Interviewer: A tryptophan on a strand stands out in this site on the toxin YoeB. What lies around it, and how does our 70-residue minibinder meet it?

The target is: MPRINKSSTTPRFEKSFRNLSGEIRKSAEKKIVLFESEFLHPSLKTHKLKGPLSNFWAFSITKSYRVLFRFLKSNEVIYYDIDTHDIYKK

The starting binder is: MDEELFDALMRILEELFEIIEFLEENAGDSPSGRSLIRYLRRVYRKVYKAAYAAFQKITEEEEEEEEEEQ

Predicted starting complex, target first:
Amino acid sequence: MPRINKSSTTPRFEKSFRNLSGEIRKSAEKKIVLFESEFLHPSLKTHKLKGPLSNFWAFSITKSYRVLFRFLKSNEVIYYDIDTHDIYKK
Amino acid sequence: MDEELFDALMRILEELFEIIEFLEENAGDSPSGRSLIRYLRRVYRKVYKAAYAAFQKITEEEEEEEEEEQ
Repeated sequence: MPRINKSSTTPRFEKSFRNLSGEIRKSAEKKIVLFESEFLHPSLKTHKLKGPLSNFWAFSITKSYRVLFRFLKSNEVIYYDIDTHDIYKK
Repeated sequence: MDEELFDALMRILEELFEIIEFLEENAGDSPSGRSLIRYLRRVYRKVYKAAYAAFQKITEEEEEEEEEEQ
């Protein structure tokens, strides 16, 4: 099973996470646990971004919320942001 | 490209996951339903392995690019 063994966050992620509603925050916590245990699980829709953000990846929290992140190694990530599908507009 | 292949394989995994769940809920009691579920799980595992292989090539390429920039 491909797993994430180490994760870190950015200040942008921390601020965005604090600003989530309680319901979305609970969903985010659940999906991050799933992501770190099996990041290719189909429900996450993990994918690499295109264009200006091509060094970044994303996975879904809800139908509308996504986590923007980067692989530092195949089993280590850094979470950059969490927001709606407009996350790519920054 | 490996990125396009990875994305396509992940979409296929999502479809298979949903079909298998549907069958488990609706046809898991019949011999034909169980046989189909077993078959689709084998297909799922094959697609999963291919998706993971594409993922590894993508991350291997990213590591090589970062080393060249240093």

Designer: That is the target's Trp57, accompanied by Phe71 and a loop bearing Phe39, Leu40 and Pro42. Two binder helices cover these largely with aromatic side chains, while glutamates pair with the target's Lys45, Lys48 and Arg70. All structures and shifts in binding here come from computation, not experiment.

Interviewer: How does M10H/F17I/Y44V/Y52W fare?

Designer: It ranks far lower than the start. Originally, binder Met10 and Tyr52 rest on the target's Leu40, and binder Phe17 and Tyr44 on its Pro42. The mutant cannot be placed reliably. Smaller residues may uncover the proline, but no single substitution can be blamed.

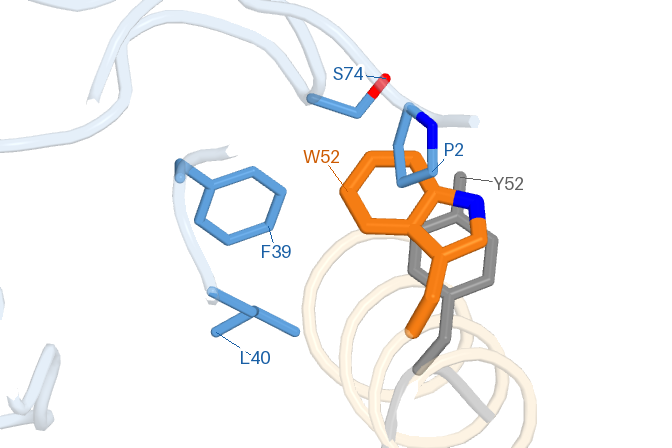
Y52W is shown with the old side chain gray, the new one orange, and target Pro2, Phe39, Leu40 and Ser74 blue. These views use one predicted model apiece and draw its polar contacts as dashes; the text follows the consensus of the predictions, so the two can differ.

Interviewer: What about E3K/F6V/M10E/E63D?

Designer: The calculation strongly disfavors it, leaving its position uncertain. Binder Glu3 pairs with target Lys48, which a lysine could repel. Shrinking binder Phe6 and charging Met10 might also disturb their packing on target Leu40.

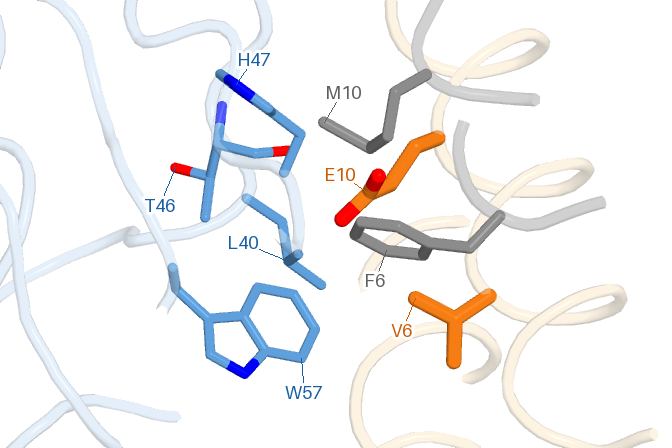
F6V and M10E appear with target Leu40, Thr46, His47 and Trp57.

Interviewer: And F17Y alone?

Designer: It ranks about level, so the start remains the incumbent. Either ring lies against target His41 and Pro42, and the hydroxyl finds no evident partner.

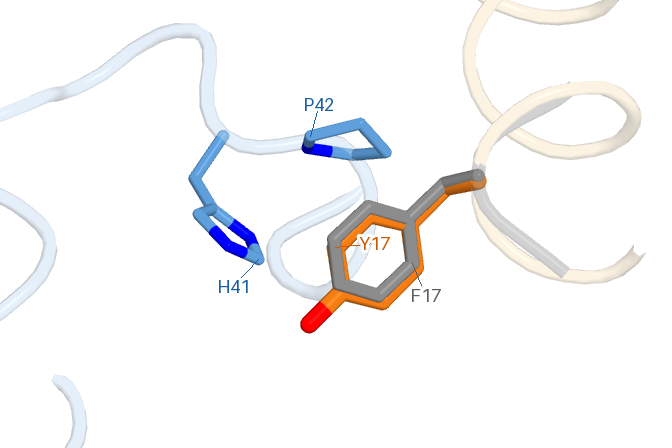
F17Y is drawn beside target His41 and Pro42.

Interviewer: Where does E14N/Y48M/I58E/E62F land?

Designer: It ranks far lower, with no dependable bound arrangement. It removes the glutamates paired with target Lys45 and Lys48, takes a ring off target Pro2 and Leu40, and puts a charge where isoleucine meets target Trp57. Any of these could contribute.

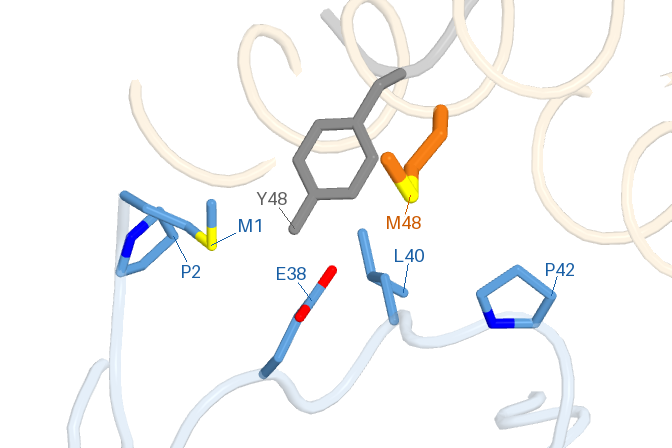
Y48M appears among target Met1, Pro2, Glu38, Leu40 and Pro42.

Interviewer: What does F6A do?

Designer: It is expected to reduce affinity. Phe6, on the binder's first helix, spans target Leu40 and Trp57. The mutant's placement is uncertain, but a methyl group probably cannot fill that space.

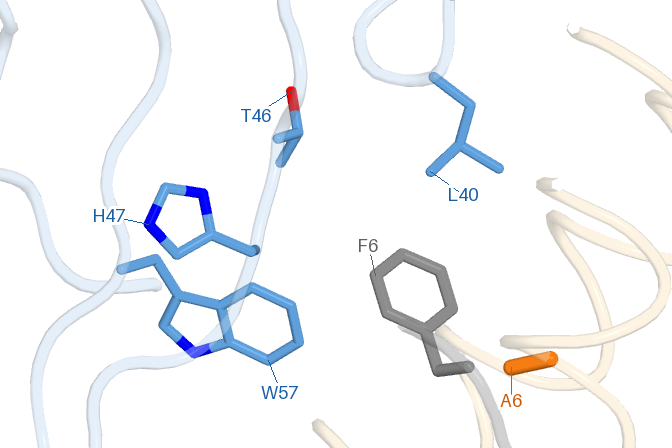
F6A is shown with target Leu40, Thr46, His47 and Trp57.

Interviewer: And T59L?

Designer: This mutant ranks higher and becomes the incumbent. Thr59, on the binder's second helix, has no lasting contact, whereas leucine reaches target Phe71 and Ser74. The longer, nonpolar side chain plausibly extends the hydrophobic interface.

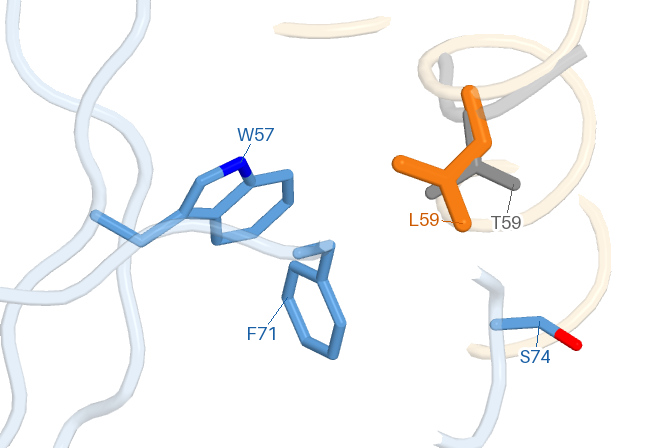
T59L appears with target Trp57, Phe71 and Ser74.

Interviewer: How does F17Y behave on that background?

Designer: The ranking again hardly moves, and phenylalanine stays. Tyrosine keeps the contacts with target His41 and Pro42, although binder Leu13 slips off that proline.

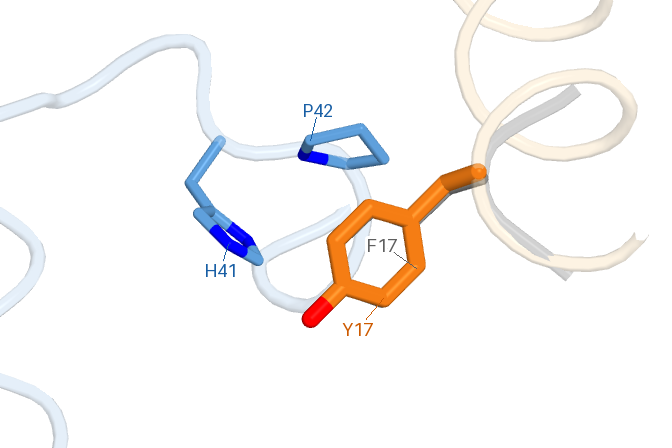
F17Y is pictured against target His41 and Pro42.

Interviewer: What comes of L13I/Y48F?

Designer: Predicted affinity is essentially unchanged, so neither is kept. Isoleucine still meets target Pro42. Phenylalanine retains target Pro2 and Leu40 but gives up tyrosine's hydrogen bond to Glu38, suggesting that the ring matters more than the hydroxyl here.

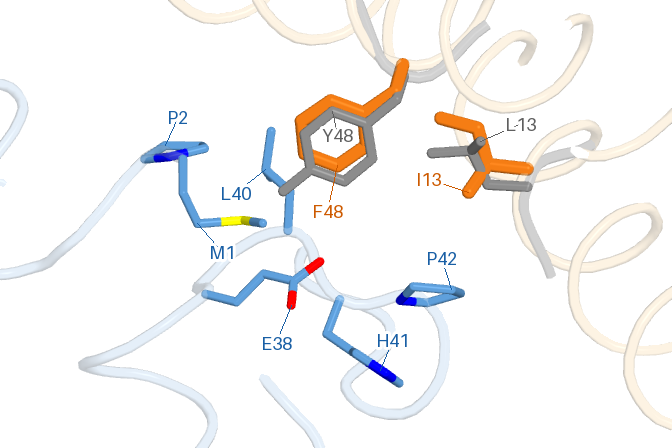
Y48F and L13I appear with target Pro2, Glu38, Leu40 and Pro42.

Interviewer: What about F55Y?

Designer: It ranks far lower. Both rings contact target Phe39, Trp57 and Phe71. Binder Leu13 leaves target Pro42, but that also happens in neutral mutants, so the contacts don't explain the drop. One possibility is the cost of stripping water from a hydroxyl in an aromatic pocket.

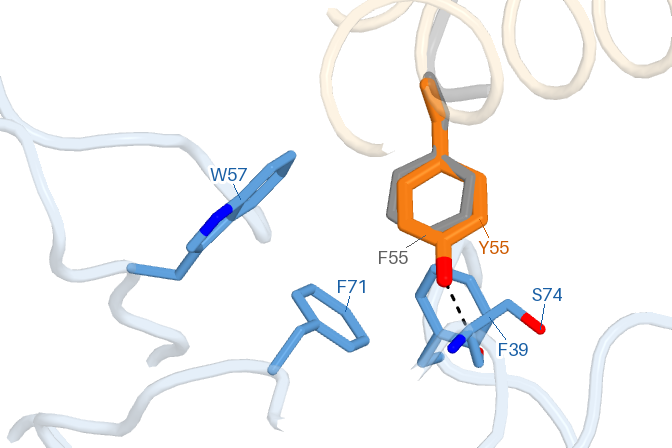
F55Y is drawn among target Phe39, Trp57, Phe71 and Ser74.

Interviewer: And E14L?

Designer: The calculation has no real preference, and glutamate stays. In the incumbent, binder Glu14 only grazes target Pro42 and Lys45. Leucine settles against the proline without apparent benefit.

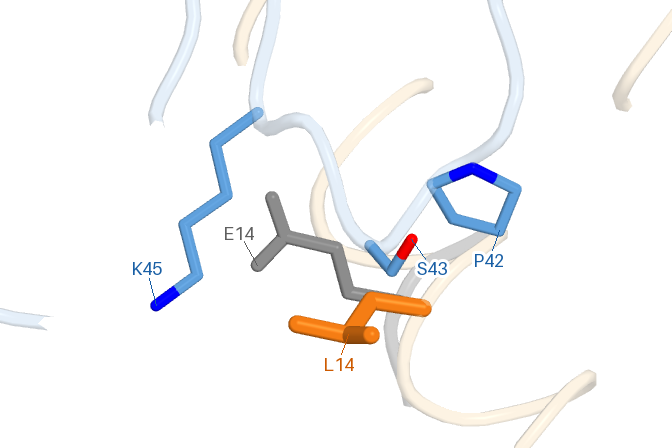
E14L appears beside target Pro42, Ser43 and Lys45.

Interviewer: How does Y44F/Y52W compare?

Designer: It is disfavored. Phenylalanine keeps target Pro42, and tryptophan adds target Phe39 to Pro2 and Leu40, while binder Leu13 loses its proline contact. The missing hydroxyl or the bulkier ring could be responsible, but the contacts leave this unresolved.

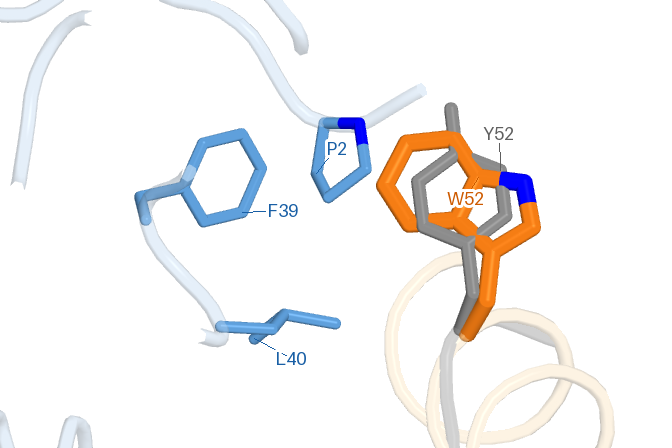
Y52W is shown with target Pro2, Phe39 and Leu40.

Interviewer: What happens with E62D?

Designer: It ranks about the same and is not adopted. The shorter aspartate keeps the salt bridge to target Lys48 but no longer lies against it, so that packing seems dispensable.

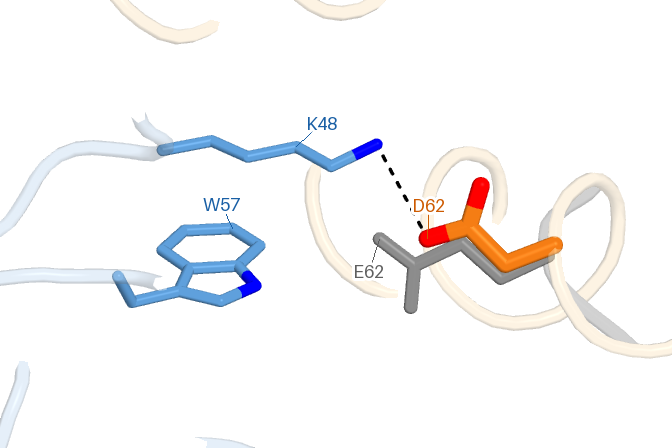
E62D is drawn with target Lys48 and Trp57.

Interviewer: And K49M/E62Q?

Designer: It is expected to enhance affinity greatly, and both substitutions carry forward. Binder Lys49 has no stable partner, but methionine reaches target Pro2. Glutamine surrenders the salt bridge and only brushes target Lys48, Ser54 and Asn55. Binder Tyr44 and Arg45 now meet target Met1, and the hydrogen bond to target Glu38 passes from binder Tyr48 to Tyr44, though some packing on target Leu40 and Trp57 goes. Better coverage of the target's N-terminus may explain the gain, but neither substitution is isolated.

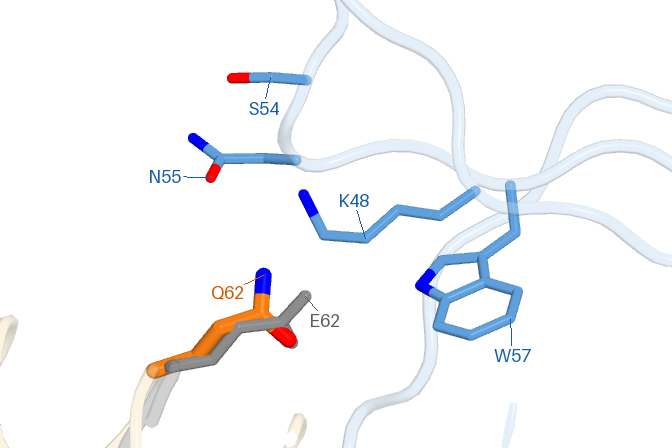
E62Q appears with target Lys48, Ser54, Asn55 and Trp57.

Interviewer: What does A51G/E66M change?

Designer: Little in the ranking, so the incumbent stands. Alanine and glycine alike only skim target Leu40. Methionine drops binder Glu66's salt bridge to target Arg70, hinting that this outlying pair contributes little.

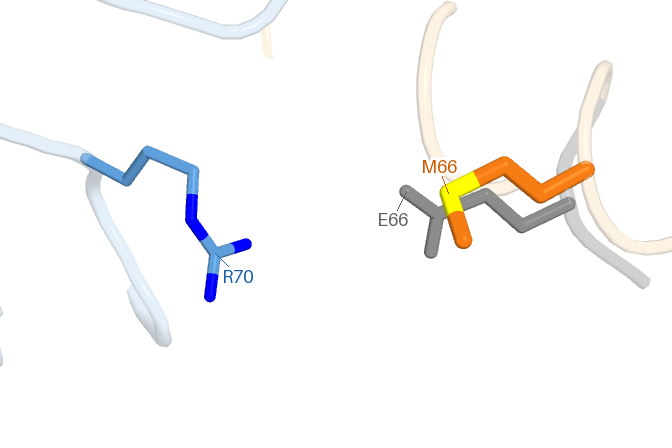
E66M is pictured with target Arg70.

Interviewer: How about L13R/R45K?

Designer: The calculation heavily disfavors it. The new arginine keeps target Pro42 and hydrogen-bonds to the backbone of Leu40, but the lysine loses target Met1. Binder Tyr44 also releases target Met1 and Glu38, and binder Tyr48 leaves that glutamate. The added bond seemingly cannot offset those losses, or the cost of a charge beside a nonpolar patch.

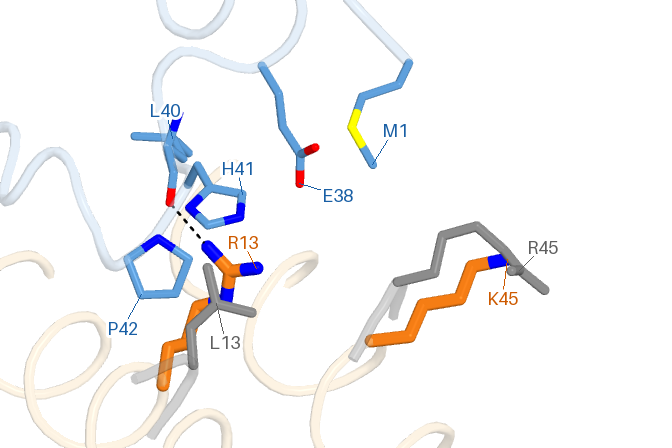
L13R and R45K appear with target Met1, Glu38, Leu40 and Pro42.

Interviewer: And F17M/Y48L?

Designer: That mutant ranks lower. Methionine preserves the contacts with target His41 and Pro42. The incumbent's Tyr48 touches target Met1, Glu38 and Leu40 and hydrogen-bonds to the backbone of Phe39 and Leu40, whereas leucine keeps only the Leu40 packing. Binder Tyr44 and Arg45 also lose target Met1. This points toward Y48L, without proving it.

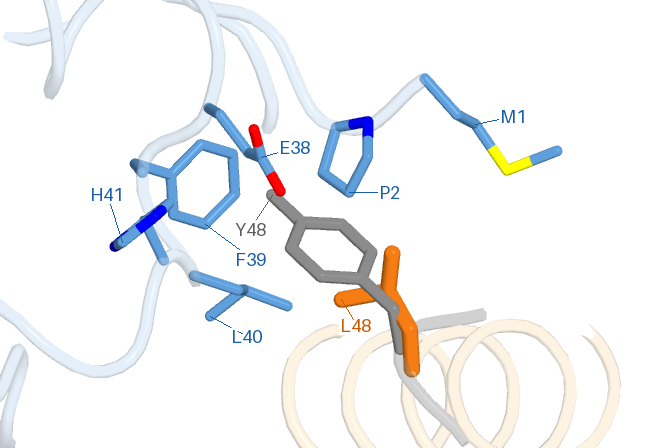
Y48L is drawn with target Met1, Glu38, Phe39 and Leu40.

Interviewer: Where does L5H/M10K/E63L/E69Q land?

Designer: It ranks higher, and all four enter the incumbent. Binder position 10 trades packing on target Leu40 for a hydrogen bond to the Thr46 backbone, a role that suits lysine's long reach and terminal amine. Binder His5 stays clear of the target, while Leu63 and Gln69 make glancing contact. Elsewhere, binder Ile58 regains target Trp57, binder Leu59 and Gln62 add packing, and binder Glu3 loses its salt bridge. The credit belongs to the set.

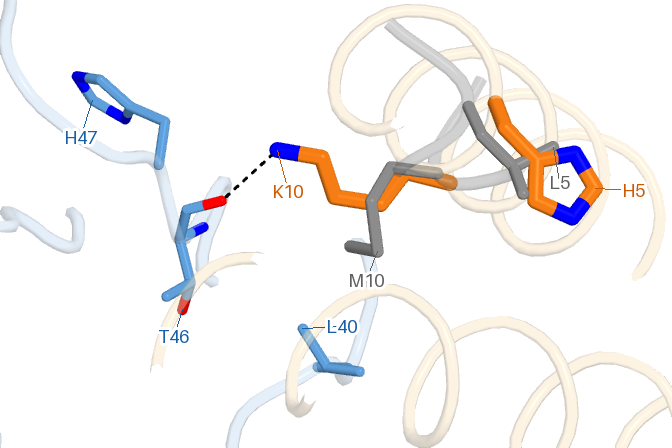
M10K and L5H are shown with target Leu40, Thr46 and His47.

Interviewer: What about F6V/E14R/Y48R/E66Q?

Designer: It is expected to reduce affinity sharply. Valine loses phenylalanine's hold on target Leu40 and Trp57, and the salt bridges to target Lys45 and Arg70 vanish. Binder Arg48 pairs with target Glu38 but abandons Pro2 and Leu40, while binder Tyr52 takes over the backbone hydrogen bonds. Lost aromatic packing is a plausible cause, consistent with F6A.

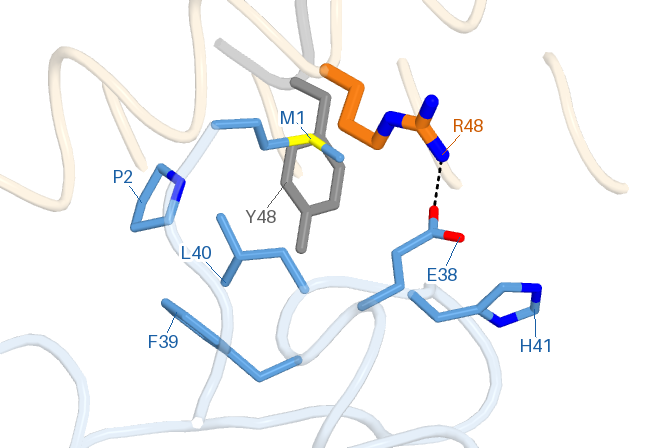
Y48R appears among target Met1, Pro2, Glu38, Phe39 and Leu40.

Interviewer: Which design comes out on top?

Designer: The one carrying L5H/M10K/K49M/T59L/E62Q/E63L/E69Q, which ranks far higher than the start and has a confidently predicted interface.

Its sequence is: MDEEHFDALKRILEELFEIIEFLEENAGDSPSGRSLIRYLRRVYRKVYMAAYAAFQKILEEQLEEEEEQQ

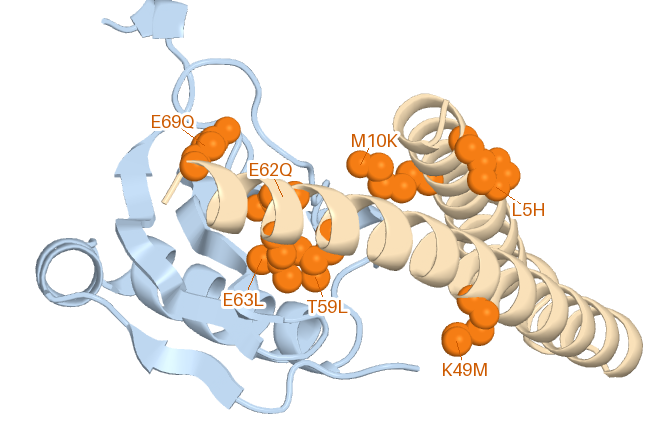
The whole final complex shows the target in pale blue, the binder in pale orange, and side chains that differ from the start as orange spheres.

Interviewer: So what does this target want from a binder?

Designer: The predictions favor an aromatic core, with binder Phe6 across target Leu40 and Trp57, and binder Phe55 among target Phe39, Trp57 and Phe71. Leucine at binder position 59 extends that surface and is the only gain traced to one substitution. Along the target's loop and N-terminus, the favored binder keeps Tyr44, Arg45, Tyr48 and Tyr52, while position 17 accepts phenylalanine or tyrosine.

Other choices are favored only in combination. Binder Met49 covers target Pro2, binder Lys10 bonds to the target backbone, and in the final model binder Gln62 hydrogen-bonds to target Trp57 and the Asn55 backbone. The binder's glutamates at 14 and 66 look replaceable.

The calculation argues against shrinking binder Phe6 or adding a hydroxyl at 55. With less certainty, because other substitutions accompany them, it also disfavors losing the ring at binder position 48, tryptophan at 52 and arginine at 13.